Engineer: What surface of the target does the binder cover?

Analyst: A mostly helical patch of a pentatricopeptide repeat superfamily protein from fabids, with hydrophobic side chains bordered by charged residues and short loops. The binder is a nanobody.

Engineer: The target sequence is: MGFHSQVFVVSAVIDAYAKCGDIGSARMTFSQSFRSGDVVIYNAMIMACAHHGLDKEAMGIFEKMKLARIKPSQATYVSVISACGHVGQVDLGRLLFESMNSDSKMETISEDIYGCIVDMLSRSGYLEDARQMIEGMPYTPWPAILRSLLSGCRIHGNIELGEWTAKRLVQLVPENDVPYVLLSKVYSEGGSWEDATKIRREMIERGVLKNTGYSWIEV

The starting nanobody is: QVQLQESGGGLVQPGGSLRLSCAASGSTISGYSVGWYRQDPGKGRELVALIFDDGLKFYAGSVKGRFTISRDNAKNTVYLEMSSLKPEDTAVYYCNANLIEGGRRIRSFWGQGTQVTVSS

The predicted pose of the binder on its target:
Amino acid sequence: MGFHSQVFVVSAVIDAYAKCGDIGSARMTFSQSFRSGDVVIYNAMIMACAHHGLDKEAMGIFEKMKLARIKPSQATYVSVISACGHVGQVDLGRLLFESMNSDSKMETISEDIYGCIVDMLSRSGYLEDARQMIEGMPYTPWPAILRSLLSGCRIHGNIELGEWTAKRLVQLVPENDVPYVLLSKVYSEGGSWEDATKIRREMIERGVLKNTGYSWIEV
Amino acid sequence: QVQLQESGGGLVQPGGSLRLSCAASGSTISGYSVGWYRQDPGKGRELVALIFDDGLKFYAGSVKGRFTISRDNAKNTVYLEMSSLKPEDTAVYYCNANLIEGGRRIRSFWGQGTQVTVSS
């Protein structure tokens, strides 16, 4: 048996094909490898399907792993919830989260699970539910989860929650321009150019340096 | 134009059984994913069972082992067989049909709902 590294290589190949847009080759690699019975290979293929919006196929692979008696891991649930998020299957994503959460043997739900459920809720416009998830989780919020919510606030035009989120993100990353840039976009896309200008002025007054890849006035 | 009509609800004693039907008209739902949802008074809607167009099924933990979702494409109908009913199952039950193409939901239709009441 020389190589659990064989599993790493196979999963990396599946991921690489998916990221290059070649879902067909990802499927082929999976079909040649799934008999190993390793959850990591199943997770990689489910995530590949998620990236391509193939929620039905992702769920089919999840069922295949259960029929093969391979126990789903938390990474498995990240993959299937992400697939739901990509196609707006919020109710299935919630159902999967609750089925994992009610398992008495799953002691601590990882930050990754909260991250993907908040991202799903935020993309789909369930912004108050996403905030409640952040407030109810047993972790101190981190920048990425707040960025997910703030991005959702921009997309769905929720100024009040965008302000709430940006304030907390500034407290976590006080020298970072991202919360100011995103909140400015929340305001400008909502038609509040005066508020967008005001937050830009606040950024400058606090000495926050602009990220070299972006501008305040990009179209 | 798909229209969905739920039927089969009613009053039942704890431990009893009911069969709900979601009959579609206007066009076929054979390519649709269909879910059964329930809504308690004062709460939001909860997905309790989902069946994909190829027959793959998912259940909420609270109903797993007691409810069975199925579809009969020839009758353009989806069913929810409910057994071992509990007072907690009391709710208005709705069916929802979704068509997803190219990884995006392109059509979604709701029924009007049917009341299920479980009381001793």
């Amino acid at each position: 048996m020389g190589f659990h590294s064989q599993v790493f290589v196979v999963s990396a190949v599946i991921d690489a094909y998916a990221k290059c847009g070649d879902i067909g080759s990802a499927r082929m690699t999976f079909s040649q490898s799934f008999r190993s019975g390793d959850v990591v290979i199943y997770n990689a293929m489910i995530m590949a399907c998620a990236h391509h919006g193939l929620d039905k196929e992702a769920m089919g692979i999840f069922e295949k792993m259960k029929l093969a008696r391979i126990k789903p891991s938390q990474a498995t649930y990240v993959s299937v919830i992400s697939a739901c998020g990509h196609v707006g299957q919020v109710d299935l994503g919630r159902l999967l989260f609750e089925s994992m959460n009610s398992d008495s043997k799953m002691e601590t739900i990882s930050e990754d699970i909260y991250g993907c459920i908040v991202d799903m809720l935020s993309r789909s416009g369930y912004l108050e539910d996403a905030r409640q998830m952040i407030e109810g989780m047993p972790y101190t919020p981190w920048p990425a989860i707040l960025r997910s919510l703030l991005s959702g606030c921009r997309i769905h035009g929720n100024i009040e929650l965008g302000e709430w989120t940006a304030k907390r993100l500034v407290q976590l990353v006080p020298e970072n321009d991202v919360p100011y840039v995103l909140l400015s976009k929340v305001y400008s896309e909502g038609g509040s150019w005066e508020d967008a200008t005001k937050i830009r002025r606040e950024m400058i007054e606090r000495g926050v340096l602009k990220n070299t890849g972006y501008s305040w006035i990009e179209v | 134009q798909v229209q969905l009509q739920e039927s089969g609800g009613g009053l039942v004693q704890p431990g009893g059984s009911l069969r709900l039907s979601c009959a579609a008209s206007g066009s076929t739902i054979s390519g649709y994913s269909v879910g059964w949802y329930r809504q308690d008074p004062g709460k939001g809607r909860e997905l309790v069972a989902l069946i994909f167009d190829d027959g793959l099924k998912f259940y909420a933990g609270s109903v797993k082992g007691r409810f069975t979702i199925s579809r009969d494409n020839a009758k353009n109908t989806v069913y929810l067989e409910m057994s071992s009913l509990k007072p907690e199952d009391t709710a208005v039950y709705y069916c929802n049909a979704n068509l997803i193409e190219g990884g995006r939901r392109i059509r979604s239709f709701w029924g009007q709902g049917t009341q299920v009441t479980v009381s001793s």

How do they meet?

Analyst: Numbering sequentially along each chain, the binder's framework residues Tyr37 and Leu47 sit on target Asp91, CDR2 covers the area around Met59 and Leu92, and CDR3 reaches the loop at Gly88 and Gln89. Every structure and outcome here comes from computer prediction, with nothing measured in an assay.

Engineer: Taking that as the baseline, what does p.Phe58Arg/p.Gly103Ile do?

Analyst: Predicted binding is far weaker. The binder's Phe58, in CDR2, rests on target Met59, Phe62, Leu92 and Leu96, while its Gly103 only grazes the target from CDR3. A charge probably suits that hydrophobic cluster poorly, but the variant has no reliable pose, so its contacts are unknown.

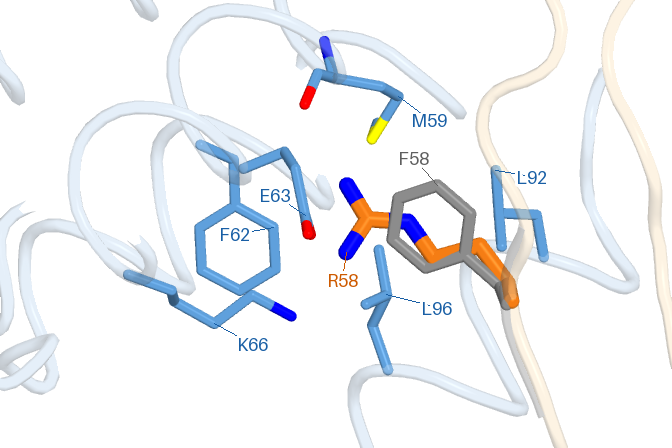
The change p.Phe58Arg, overlaid on the baseline pose near target Met59, Phe62, Leu92 and Leu96, with the old side chain gray, the new one orange and target residues blue. Here and below, any dashes link polar atoms that lie close in one sampled model; only those that persist from model to model count as bonds in the text.

Engineer: And p.Gly103Phe/p.Arg104Gly?

Analyst: It ranks far lower, with no dependable pose. These CDR3 positions only brush the target around Val87, so the old contacts don't explain the drop.

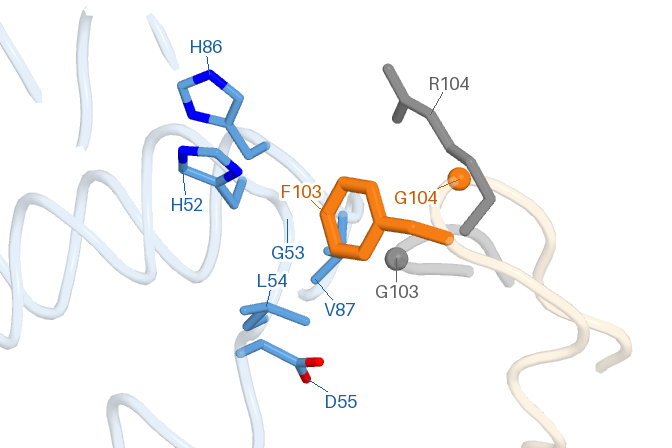
The changes p.Gly103Phe/p.Arg104Gly, overlaid on the baseline pose near target Gly53, His86 and Val87.

Engineer: What about p.Leu56Arg/p.Tyr59Leu in CDR2?

Analyst: That is predicted to impair binding. The binder's Leu56 lies against target Met59 and Glu63, and its Tyr59 skims Leu95. Arginine could in principle pair with Glu63, but no credible pose emerges to support that.

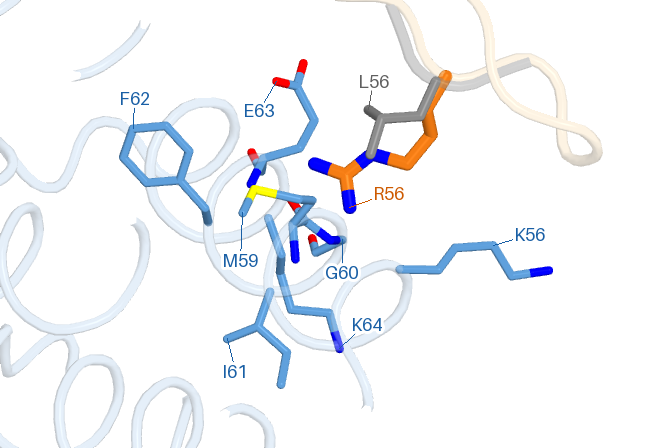
The change p.Leu56Arg, overlaid on the baseline pose near target Met59 and Glu63.

Engineer: How does p.Phe52Ile/p.Leu56Phe/p.Arg104His fare?

Analyst: Predicted affinity decreases sharply. In the baseline, the CDR2 ring of Phe52 spans target Lys56, Met59 and Leu92, next to the binder's Leu56. Both replacements stay hydrophobic, which hints that shape matters, though the pose is uncertain and the changes can't be separated.

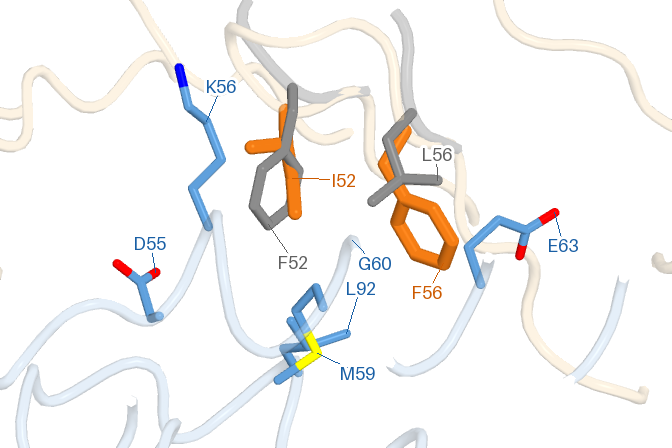
The changes p.Phe52Ile/p.Leu56Phe, overlaid on the baseline pose near target Lys56, Met59, Glu63 and Leu92.

Engineer: What happens with p.Phe58Asp/p.Gly103Val?

Analyst: The variant ranks much lower and can't be placed with confidence. Aspartate is short and costly to strip of water, so it is probably a poor substitute for a ring among the target's methionine, phenylalanine and leucines.

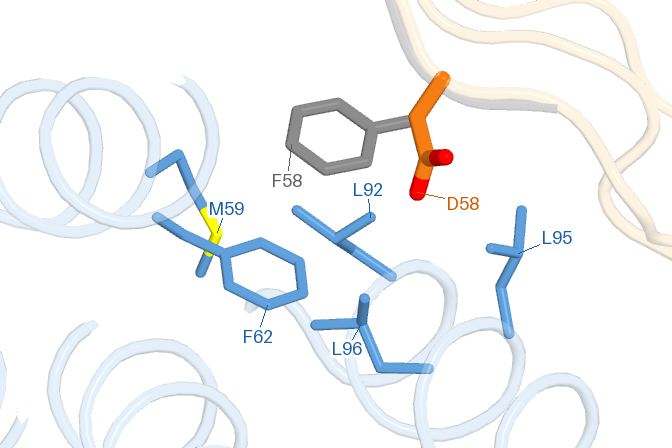
The change p.Phe58Asp, overlaid on the baseline pose near target Met59, Phe62, Leu92 and Leu96.

Engineer: And p.Phe58Tyr/p.Tyr59Ile/p.Gly103Val?

Analyst: Predicted binding is weaker, though the loss is smaller than with aspartate. Tyrosine retains the ring but brings a hydroxyl toward the same hydrophobic cluster. With no trustworthy pose and two accompanying changes, its cost is only an inference.

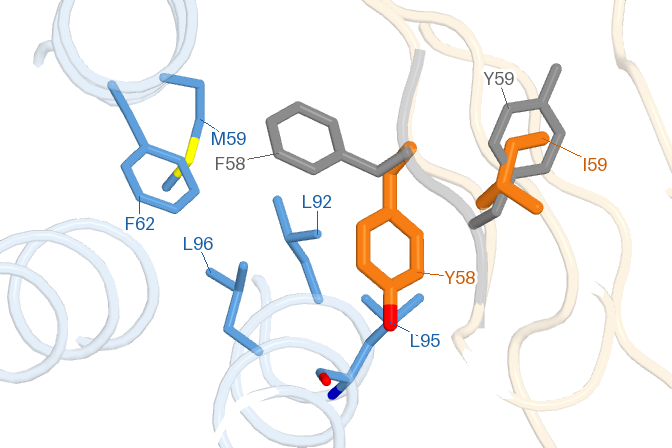
The changes p.Phe58Tyr/p.Tyr59Ile, overlaid on the baseline pose near target Met59, Phe62, Leu95 and Leu96.

Engineer: What does p.Leu56Val/p.Phe58Val/p.Arg104His give?

Analyst: A large decrease in predicted affinity. The binder's Leu56 and Phe58 both cover target Met59, and two shorter valines may leave it poorly buried. The pose is too uncertain to confirm that.

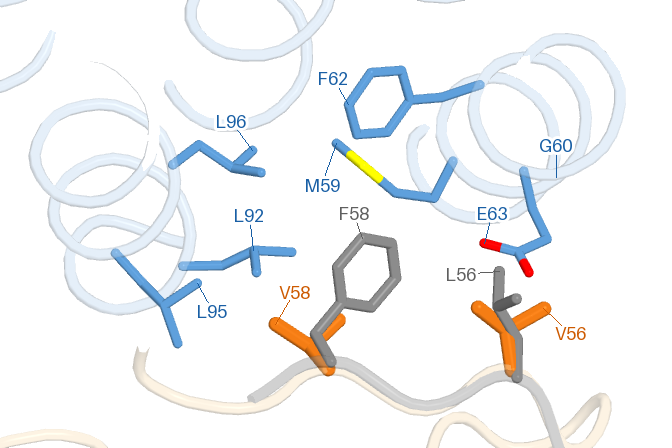
The changes p.Leu56Val/p.Phe58Val, overlaid on the baseline pose near target Met59, Phe62, Glu63 and Leu92.

Engineer: How about p.Phe52Leu/p.Gly103Asn/p.Arg104Val?

Analyst: It is predicted to impair binding severely, leaving no reliable pose. Of the three original residues, only Phe52 makes substantial contact. Leucine may not reproduce its flat face against target Lys56, Met59 and Leu92.

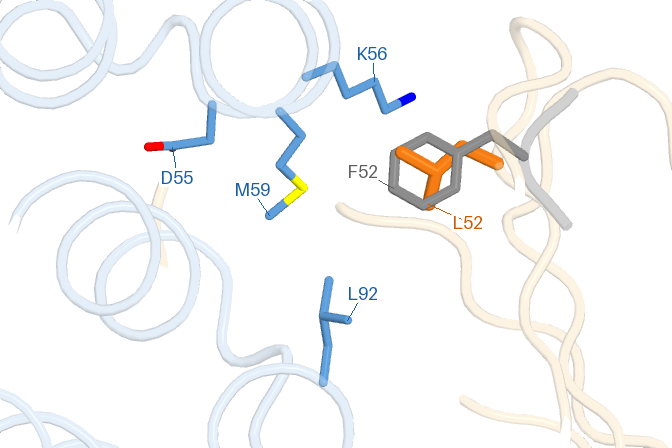
The change p.Phe52Leu near target Lys56, Met59 and Leu92.

Engineer: And p.Phe52Gln/p.Leu56His/p.Phe58Tyr?

Analyst: This one ranks lower. Three binder residues that surround target Met59 all become more polar, plausibly a poor match for its side chain. The pose is doubtful, and the contacts don't explain why it loses less than the previous variant.

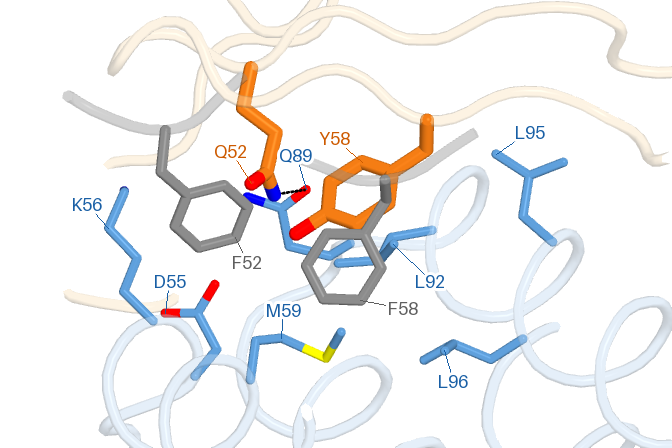
The changes p.Phe52Gln/p.Phe58Tyr near target Lys56, Met59, Leu92 and Leu96.

Engineer: What does p.Leu50Phe/p.Asp54Gln do?

Analyst: Predicted binding is much stronger, and this becomes the baseline. In CDR2, Phe50 sits on target Leu92 as the leucine did, perhaps filling the space better. Gln54 grazes Lys56 as the aspartate did, without the charge. Contacts also shift in CDR3: Asn98 gains a hydrogen bond to target Gln89, Ile106 settles against Gly88 and Gln89, and Ile100 leaves Gln89 and now lies on Val87. Neither change can be credited alone.

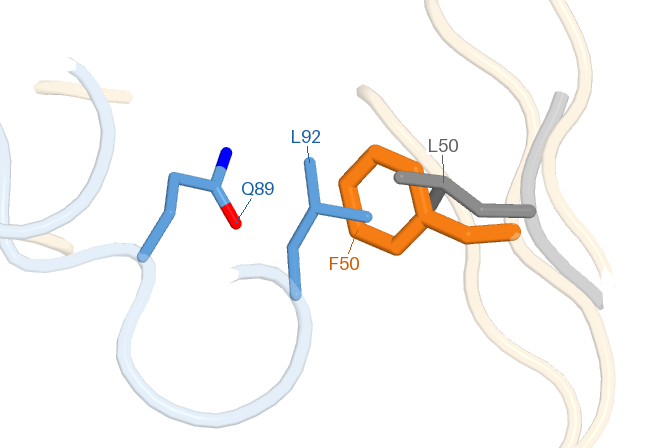
The change p.Leu50Phe near target Gln89 and Leu92.

Engineer: From that baseline, what about p.Phe52Arg/p.Tyr59Trp/p.Ile100Phe?

Analyst: Predicted affinity falls steeply, and no convincing pose remains. Arginine replaces a packing ring with a positive charge near target Lys56, a likely mismatch. The larger side chains where the binder meets Leu95 and Val87 could also contribute.

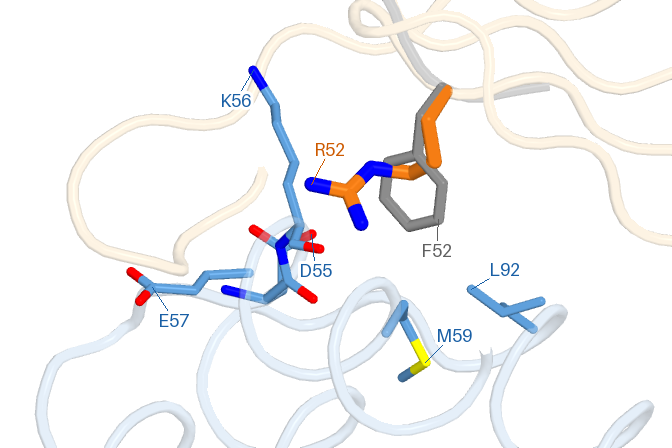
The change p.Phe52Arg, overlaid on the baseline pose near target Lys56, Met59 and Leu92.

Engineer: How does p.Gln54Tyr/p.Leu56Tyr compare?

Analyst: It ranks far below the baseline. The binder's Gln54 is only lightly in contact with target Lys56, whereas its Leu56 fits against Met59 and Glu63. Two bulky rings may crowd this turn of CDR2, but there is no secure pose to show it.

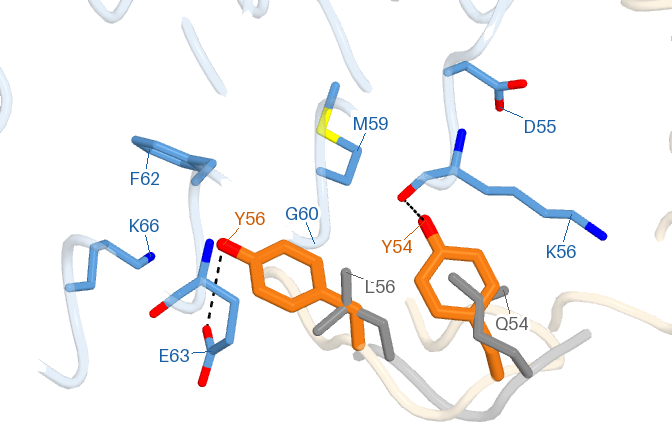
The changes p.Gln54Tyr/p.Leu56Tyr near target Lys56, Met59 and Glu63.

Engineer: And p.Asp53Ser/p.Gln54Arg/p.Asn98Asp?

Analyst: Predicted binding is much weaker, with the pose unresolved. The binder's Asp53 forms a salt bridge with target Lys56. Serine cannot, and the neighboring arginine may repel that lysine. Aspartate at 98 also alters the group that hydrogen-bonds to target Gln89.

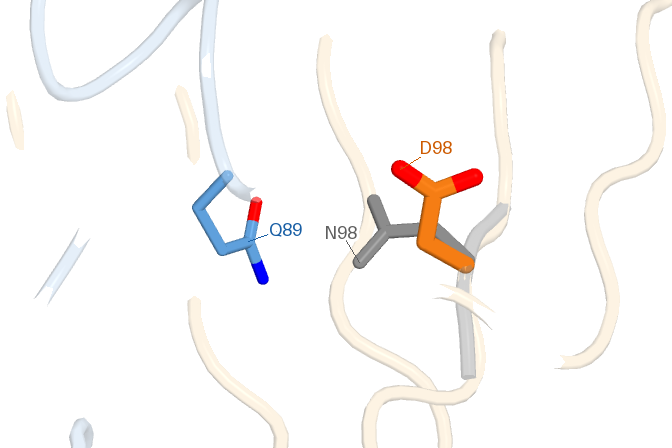
The change p.Asn98Asp, overlaid on the baseline pose near target Gln89.

Engineer: What comes of p.Ser33Tyr/p.Phe52Asn?

Analyst: The pair is predicted to impair binding greatly and yields no dependable pose. Ser33, in CDR1, has no steady contact to lose. Small, polar asparagine probably can't replace Phe52 over target Met59 and Leu92, although the added tyrosine may matter too.

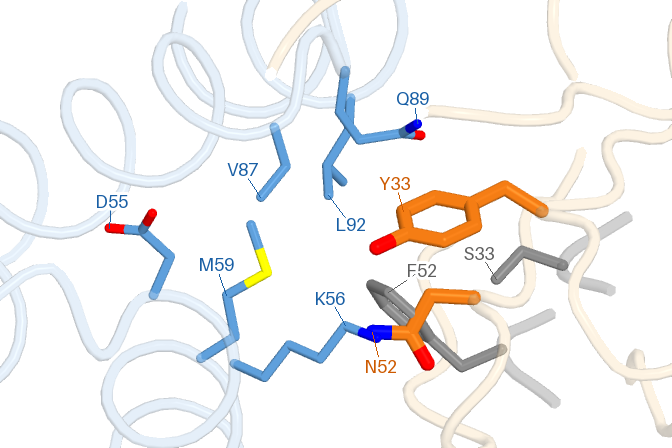
The changes p.Ser33Tyr/p.Phe52Asn near target Lys56, Met59, Gln89 and Leu92.

Engineer: And p.Asp53Asn/p.Tyr59Lys?

Analyst: Predicted affinity decreases markedly. Asparagine keeps the shape of Asp53 but lacks the charge that pairs with target Lys56, and the new lysine sits near hydrophobic Leu95. Either could hurt, and the uncertain pose doesn't distinguish them.

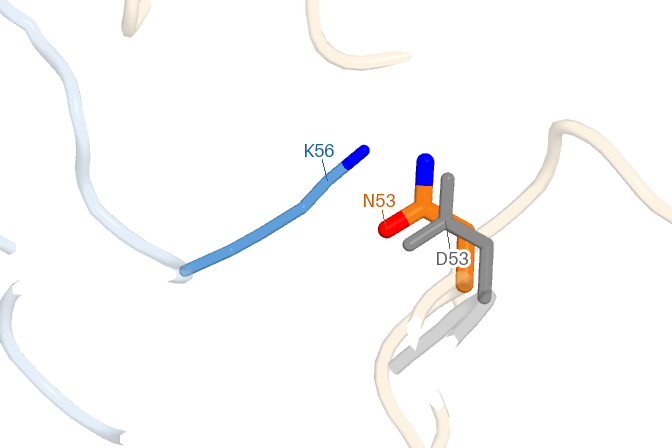
The change p.Asp53Asn, overlaid on the baseline pose near target Lys56.

Engineer: What does p.Ser33Asn/p.Ile100Asn/p.Gly103Arg do?

Analyst: It is predicted to improve binding and becomes the baseline. The binder's Asn100 keeps the isoleucine's contact with target Val87 and adds a hydrogen bond to Asp55. Asn33 now brushes Lys56 and Gln89. Arg103 makes no steady contact, while neighboring Arg104 comes to rest on target Arg123 despite their like charges. The hydrogen bond is a plausible source of the gain, but no variant isolates it.

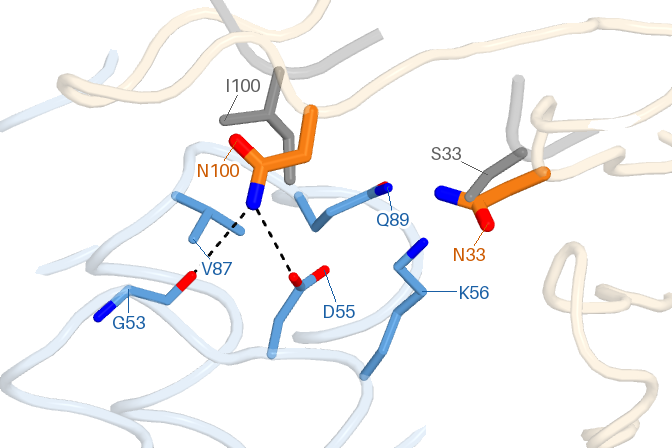
The changes p.Ser33Asn/p.Ile100Asn near target Asp55, Lys56, Val87 and Gln89.

Engineer: Which design is best overall?

Analyst: The one carrying p.Ser33Asn/p.Leu50Phe/p.Asp54Gln/p.Ile100Asn/p.Gly103Arg. It ranks far above the start and has a confidently predicted interface. Its sequence is: QVQLQESGGGLVQPGGSLRLSCAASGSTISGYNVGWYRQDPGKGRELVAFIFDQGLKFYAGSVKGRFTISRDNAKNTVYLEMSSLKPEDTAVYYCNANLNEGRRRIRSFWGQGTQVTVSS

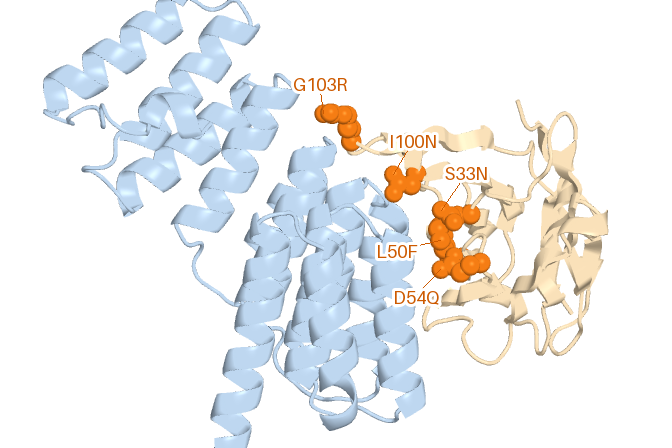
The whole final complex, with the target pale blue, the binder pale orange and side chains that differ from the start as orange spheres.

Engineer: So what does this target want from a binder?

Analyst: The predictions favor a hydrophobic CDR2 face over target Met59, Phe62, Leu92 and Leu96, with phenylalanines at binder positions 50, 52 and 58 and leucine at 56. Beside it, the framework's Tyr37 hydrogen-bonds to target Asp91, and Leu47 lies on Asp91 and Leu95.

Around the rim, they favor matched polar partners: the binder's Asp53 for target Lys56, Asn98 for Gln89 and Asn100 for Asp55. The binder's Ile106 covers the target from Val87 to Gln89.

They argue against replacing Phe52, Asp53, Leu56 or Phe58, since every variant that does so ranks lower, even with similar side chains. Changes always come in combination, however, so each position's role remains an inference.